Client: The target is PurS, a subunit of phosphoribosylformylglycinamidine synthase from Actinomycetota: MRVVVSITRKDGLSDPEGATTAKALRQLGYPVGEVHFGRTITLEVDAADAAAARAAATDMCTRLLANPVIEDFTVFVSEGEAVR

The starting nanobody, numbered sequentially along its chain, is: QVQLVESGGGLVQTGGSLRLSCAASGRTFSIKSIGWFRQAPGKEREFVSSIILKIGQTFYANSVKGRFTISRDNAKNTVYLQMNSLKAEDTAVYYCAAIVPRNYVLDVEEDYAYWGQGTQVTVSS

Predicted structure:
């Protein structure tokens, strides 16, 4: 099953890469507001159903894919057809 | 601490369009995602669509992909669901719901802490 993980910085923490990028884009003349950096991870999970895939992906995030001190993550089983 | 109000439901013919709105009030800065679920008579409530408000990333159930579009207006604290090419099986009460907790699953209703009261969508032939 295909899983999409979205990882972003926790609210209230500084985002220096975002702030620097926004400043640079404004200096180039682009009318941007806030810029936020994160990552999307798409992976195939060999699981019996979508619930098992979600549980496995959540565990992967807590143990490896996300830094729990500075990041939040979300999980979505892509295309939904895994269980339909 | 968060209130959600749906609007835009109604009666429409097969092939028609509706736009649903979800207006959020209260402690809206704590909301991480807003999503849509629907419940047809005699069926369990099912996931329709969700958006991660911070980054604008969108997610859809397969049954609506290509026909429905979720979008946001952060200035108005409002999320929209544009529903096109409506079919009889889209008939349901549509609920918007909000996630405030961190580290969540977007297509599982148990992760949504706040719910609207629902708006009826009826698609007739």
């Amino acid at each position: 099953m295909r899983v999409v993980v979205s990882i972003t910085r926790k609210d209230g923490l500084s985002d220096p890469e975002g702030a620097t990028t926004a400043k640079a884009l404004r200096q180039l003349g682009y009318p941007v507001g806030e810029v936020h950096f994160g990552r999307t991870i798409t992976l195939e999970v060999d699981a019996a159903d979508a619930a098992a895939a979600r549980a496995a992906a959540t565990d992967m995030c807590t143990r490896l894919l996300a830094n729990p001190v500075i990041e939040d993550f979300t999980v979505f089983v892509s295309e939904g057809e895994a269980v339909r | 601490q968060v209130q959600l109000v749906e609007s835009g439901g109604g009666l429409v013919q097969t092939g028609g369009s509706l736009r649903l709105s979800c207006a959020a009030s209260g402690r809206t800065f704590s909301i991480k995602s807003i999503g849509w679920f629907r419940q047809a008579p005699g069926k369990e409530r099912e996931f329709v669509s969700s958006i991660i408000l911070k980054i604008g990333q969108t997610f859809y159930a397969n049954s609506v992909k290509g026909r429905f579009t979720i979008s946001r207006d952060n200035a108005k604290n409002t999320v929209y669901l544009q529903m096109n090419s409506l079919k009889a099986e889209d008939t349901a009460v549509y609920y918007c719901a909000a996630i405030v907790p961190r580290n969540y699953v977007l297509d599982v209703e148990e992760d949504y802490a706040y719910w609207g009261q629902g708006t009826q969508v009826t698609v007739s032939s």

Consultant: Every structure and binding outcome here is computed, and none is measured.

Client: The first step makes Y104H and D107E in the binder's CDR3. Y104 lies against target T74 and pairs backbones with V75; D107 salt-bridges target R54 and touches F76. What are they likely to do to binding?

Consultant: Likely enhance it greatly, so both enter the running best. H104 adds backbone pairing with target F73. E107 keeps the salt bridge, packs against target R54, F76 and V77, and hydrogen-bonds to V77's backbone. Both may fasten the loop along this strand, though their shares can't be separated.

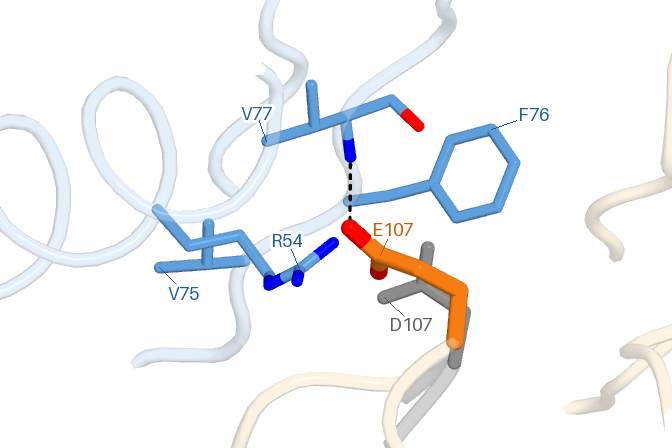
D107E with target R54, V75, F76 and V77; old side chains are gray, new ones orange and target residues blue. Each close-up shows one of several predicted models, with close polar atoms joined by dashes; a bond that most other predictions lack is treated as absent in the text.

Client: Do I52T in CDR2 and R102A in CDR3 weaken predicted binding? I52 touches target T74, and R102 rests on target D72, close to K10.

Consultant: No, they strengthen it in the prediction, and both are kept. T52 has no steady contact, while A102 still touches target D72. Removing a positive charge beside target K10 plausibly helps, although I52T may contribute.

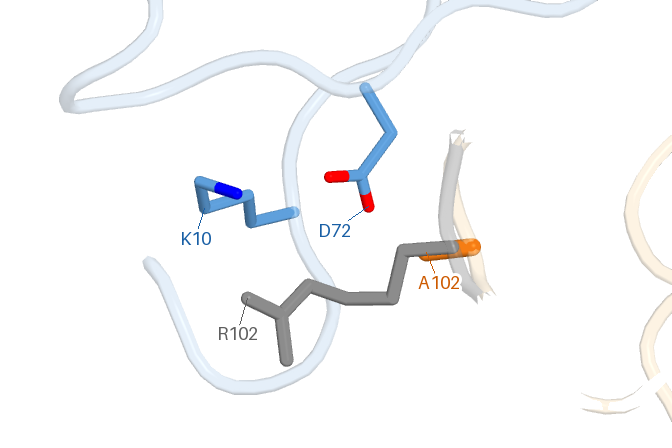
R102A with target K10 and D72.

Client: A102 touches target D72, H104 pairs with target F73 and V75, V105 contacts target R54 and V75, and D111 has no steady partner. Categorise the expected effect of A102R, H104Y, V105I and D111E: affinity-enhancing, affinity-reducing, or affinity-neutral.

Consultant: Strongly affinity-reducing, as modelled, so the running best stands. No reliable complex emerges. Restoring arginine near target K10 and undoing the histidine are both suspects, but neither is isolated.

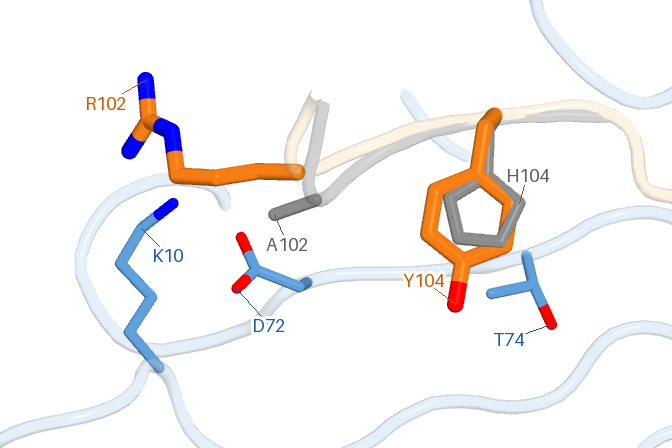
H104Y and A102R with target K10, D72 and T74.

Client: Binder K54 touches target T8, hydrogen-bonds to R9's backbone and salt-bridges D11. L106 pairs with target V75 and lies on F76. Is the predicted effect of K54L with L106F positive, negative, or null?

Consultant: Negative, by a wide margin, and both are dropped. The binder's placement becomes uncertain. Leucine gives up lysine's polar contacts, and phenylalanine may crowd the strand; either could be responsible.

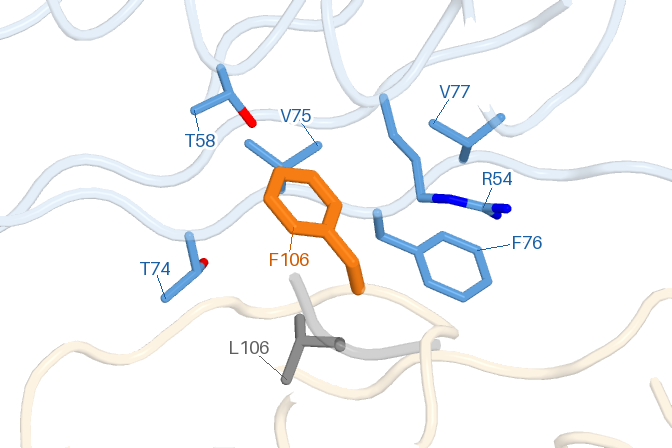
L106F, laid onto the earlier pose, with target R54, T58 and T74 to V77.

Client: P101 has no steady contact, and L106 still meets target V75 and F76. Up, down, or flat: modelled binding after P101R and L106I?

Consultant: Flat in the prediction, so the running best is unchanged. R101 finds no partner. I106 keeps leucine's contacts and adds target T74, suggesting that a similarly sized aliphatic side chain fits.

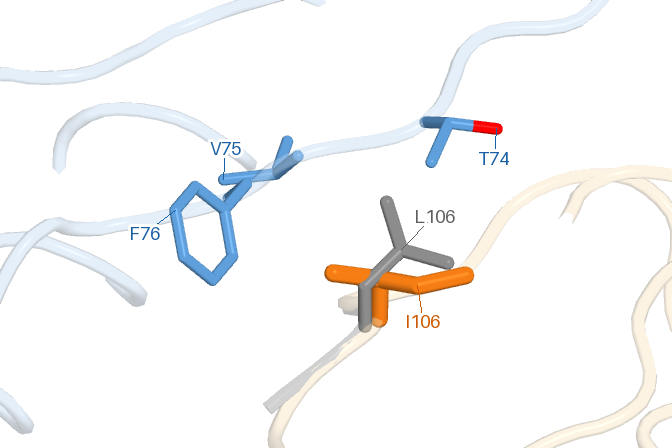
L106I with target T74, V75 and F76.

Client: What are N103D and L106W likely to do to binding? N103 packs against target F73 and hydrogen-bonds to its backbone, while L106 sits by target V75 and F76.

Consultant: Likely diminish it sharply, and neither is kept. There is no trustworthy pose to inspect. Aspartate lacks asparagine's side-chain hydrogen-bond donor and brings a negative charge near target D72, while tryptophan may be too bulky.

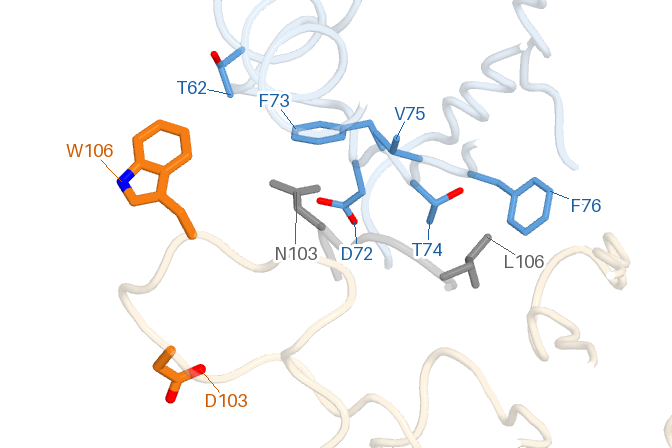
L106W and N103D, laid onto the earlier pose, with target T62 and D72 to F76.

Client: Do K54P and N103S weaken predicted binding? K54 engages target T8, R9 and D11, and N103 holds target F73.

Consultant: Yes, they are predicted to weaken it greatly, and both are discarded. P54 touches only target H36, and S103 has no steady contact. Binder A102 also leaves target D72, and H104 loses its pairing with F73, so both loops seem to loosen.

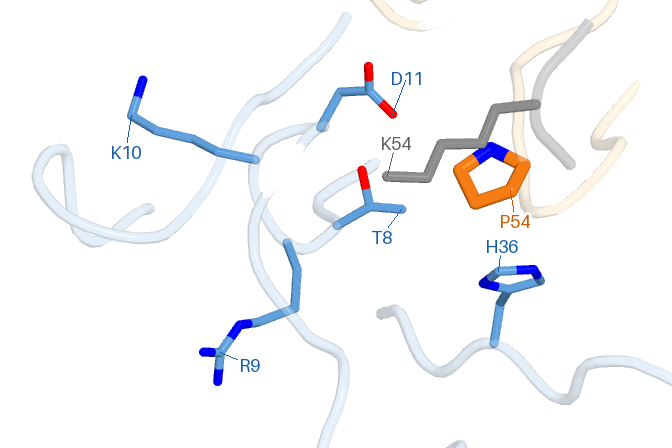
K54P with target T8 to D11 and H36.

Client: S33 in CDR1 and E109 and D111 in CDR3 have no steady contacts; L106 meets target V75 and F76. Categorise S33A, L106I, E109P and D111E by expected affinity: enhancing, reducing, or neutral.

Consultant: Affinity-enhancing in the prediction, and all four join the running best. I106 again adds target T74, binder F59 reaches it too, and binder K32 regains an earlier salt bridge to target D11. The other three new residues have no steady contacts. Since L106I brings no gain alongside P101R, they may help by shaping the loops, but the contacts don't settle it.

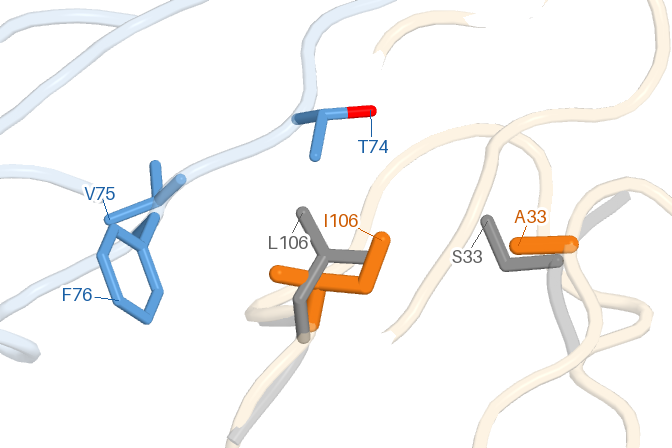
L106I and S33A with target T74, V75 and F76.

Client: T52 only grazes target T74, I55 touches target T8, and V105 and V108 lean on target R54, with V105 also on V75. Is the computed effect of T52P, I55W, V105Y and V108H on affinity positive, negative, or null?

Consultant: Strongly negative, as computed, so none is kept. W55 adds target H36 and F37, Y105 hydrogen-bonds to target T58, and H108 stays on R54. However, binder Q57 loses its hydrogen bond to target S6, and K54 leaves H36. The larger side chains or the proline may shift CDR2; new contacts don't guarantee a better design.

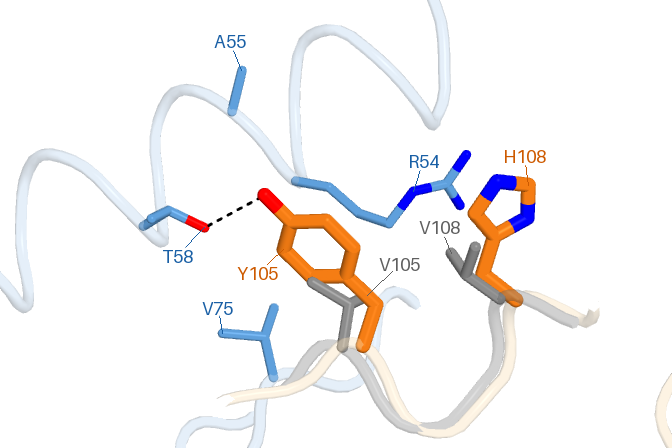
V105Y and V108H with target R54, A55, T58 and V75.

Client: K54 contacts target R9, D11 and H36, I55 target T8, F59 target T74 and F76, and A102 target D72. Up, down, or flat: expected binding after K54Y, I55V, F59T and A102L?

Consultant: Far down in the prediction, leaving the running best in place. No convincing binding mode appears. Losing F59's aromatic cover over the strand is one possible cause among several.

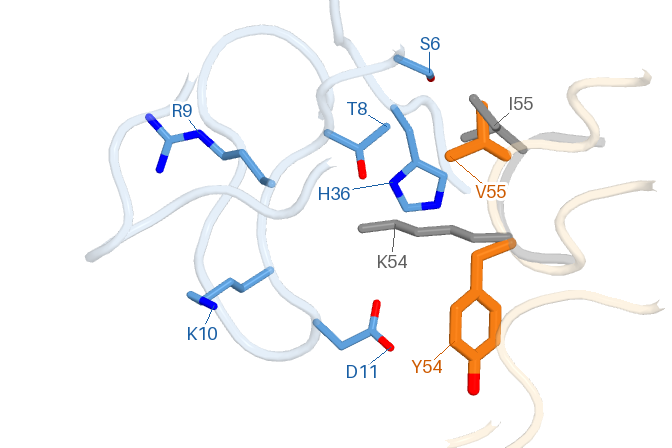
K54Y and I55V, laid onto the earlier pose, with target S6, T8 to D11 and H36.

Client: What are K54L and I55Y likely to do to binding? Again, K54 engages target R9, D11 and H36, and I55 touches target T8.

Consultant: Likely nothing, and the running best stays. L54 rests against target D11, which loses its salt bridges to binder K54 and K32. Y55 packs against target T8 and H36 and takes over the hydrogen bond to R9's backbone, which may compensate. Lysine thus looks replaceable here, casting more suspicion on L106F in the earlier pairing with K54L.

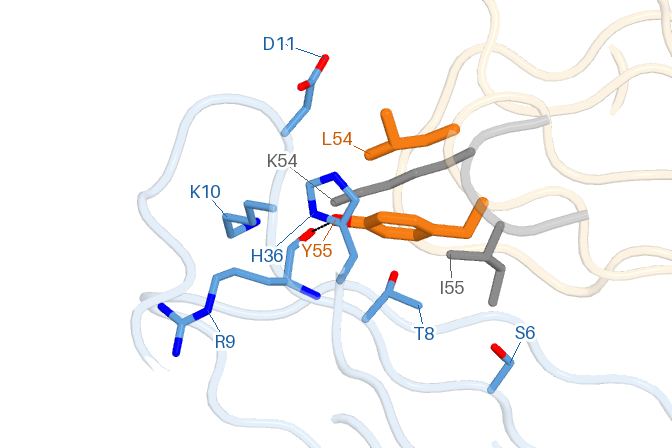
K54L and I55Y with target S6, T8 to D11 and H36.

Client: Do K54N and N103I weaken modelled binding? They replace the lysine on target R9, D11 and H36 and the asparagine on target F73.

Consultant: Yes, heavily in the prediction, so both are set aside. The complex can't be placed with confidence. Isoleucine's side chain can't hydrogen-bond to target F73, and the shorter, uncharged N54 has no tyrosine beside it to compensate.

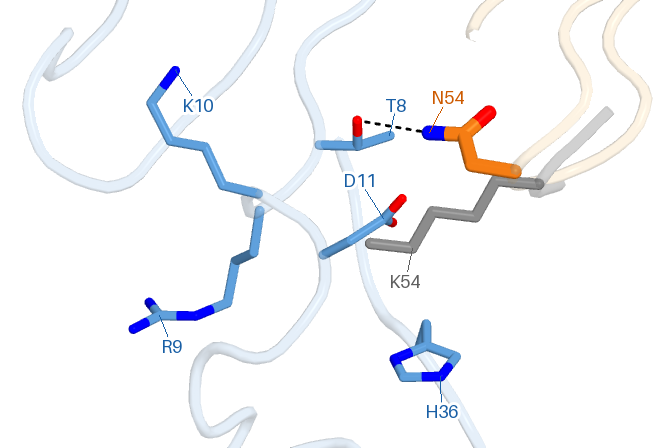
K54N with target T8 to D11 and H36.

Client: T52 skims target T74, I55 touches target T8, and F59 and I106 both cover target T74 and F76. Categorise the predicted effect of T52I, I55D, F59L and I106F: affinity-enhancing, affinity-reducing, or affinity-neutral.

Consultant: Markedly affinity-reducing, as modelled, and none carries forward. The pose is unreliable. An aromatic at binder position 106 again accompanies a large drop, consistent with limited room, though D55 and L59 may also spoil packing.

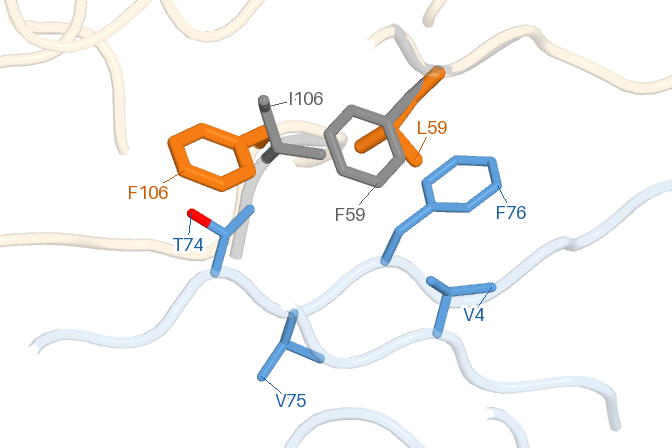
I106F and F59L, laid onto the earlier pose, with target V4, T74, V75 and F76.

Client: I55 touches target T8, Q57 hydrogen-bonds to target S6, N103 holds target F73, and E107 spans target R54, F76 and V77. Is the expected effect of I55F, Q57G, N103D and E107Y positive, negative, or null?

Consultant: Very negative in the prediction, so the running best holds. No dependable arrangement emerges, perhaps because several polar anchors, including the salt bridge to target R54, go at once.

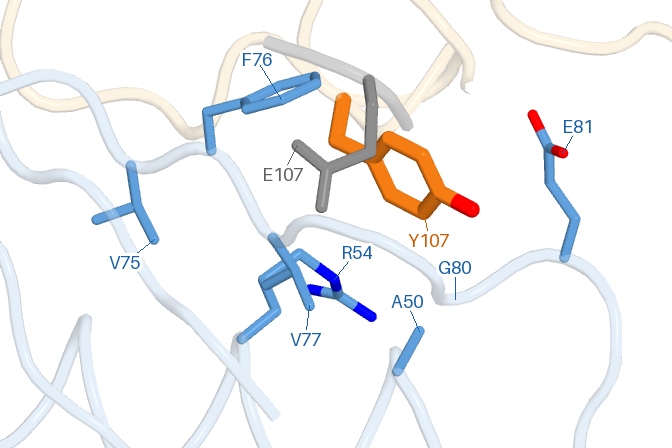
E107Y with target A50, R54, V75 to V77, G80 and E81.

Client: N103 bonds to target F73, and V105 nestles against target R54 and V75. Up, down, or flat: predicted binding after N103I and V105E?

Consultant: Steeply down, as computed, and both are dropped. The binder finds no clear position. Glutamate might seem to suit target R54, but it replaces nonpolar packing. Every variant lacking N103 also fares badly, though always with other substitutions present.

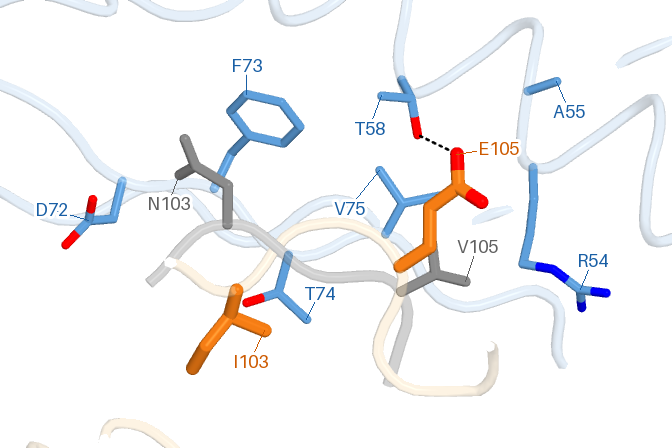
V105E and N103I with target R54, A55, T58 and D72 to V75.

Client: What are A102R and E107D likely to do to binding? A102 touches target D72, and E107 grips target R54, F76 and V77.

Consultant: Likely diminish it, so neither is kept. R102 has no steady contact. D107 retains the salt bridge, the F76 contact and the hydrogen bond to target V77, but loses its packing against R54 and V77. Glutamate's extra length may matter, as may keeping arginine away from target K10.

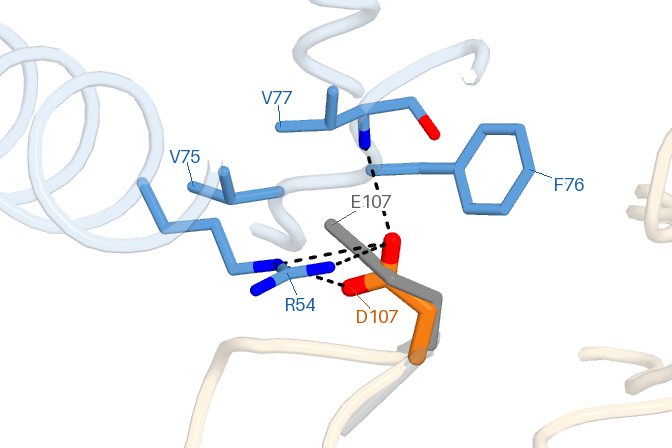
E107D with target R54, V75, F76 and V77.

Client: Do A102V and E107A weaken expected binding? The old residues again contact target D72 and target R54, F76 and V77, respectively.

Consultant: Yes, the predicted loss is large, and the running best stands. V102 still touches target D72, but A107 retains only F76. Losing the salt bridge and the hydrogen bond to target V77 is the likelier cause, although valine isn't cleared.

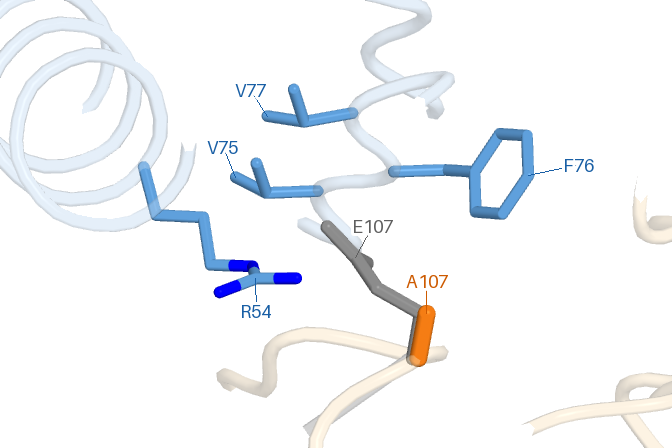
E107A with target R54, V75, F76 and V77.

Client: Which design is best overall?

Consultant: The one carrying S33A, I52T, R102A, Y104H, L106I, D107E, E109P and D111E. It has a confidently modelled interface and is predicted to bind far better than the start: QVQLVESGGGLVQTGGSLRLSCAASGRTFSIKAIGWFRQAPGKEREFVSSITLKIGQTFYANSVKGRFTISRDNAKNTVYLQMNSLKAEDTAVYYCAAIVPANHVIEVPEEYAYWGQGTQVTVSS

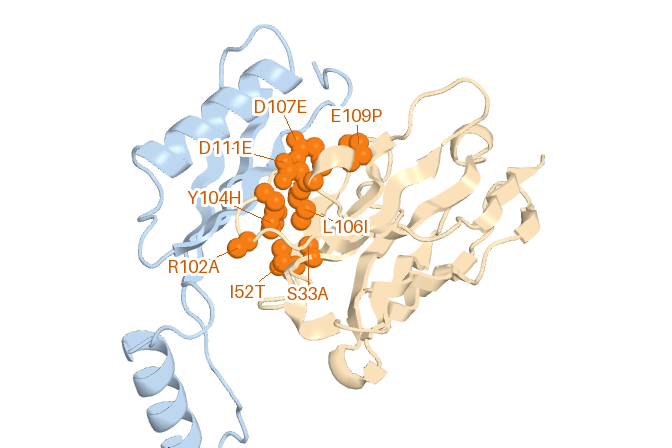
The whole final complex, with the target pale blue, the binder pale orange and changed side chains as orange spheres.

Client: What does this target want from a binder?

Consultant: The predictions favor a CDR3 running along the target strand from D72 to V77, paired backbone to backbone through binder H104 and I106. They favor a small residue at binder position 102, asparagine at 103 for target F73, and leucine or isoleucine at 106. Glutamate at 107 reaches target R54 and V77, flanked by valines at 105 and 108.

Binder F47 and F59 provide aromatic cover for target F76, and Q57 hydrogen-bonds to target S6. Binder K32 and K54 complement target D11, although leucine at 54 is tolerated with tyrosine at 55.

The predictions disfavor arginine at binder position 102, aromatics at 106, replacing N103, and shortening or neutralising E107. Each of those lessons rests on combined substitutions, so they remain inferences.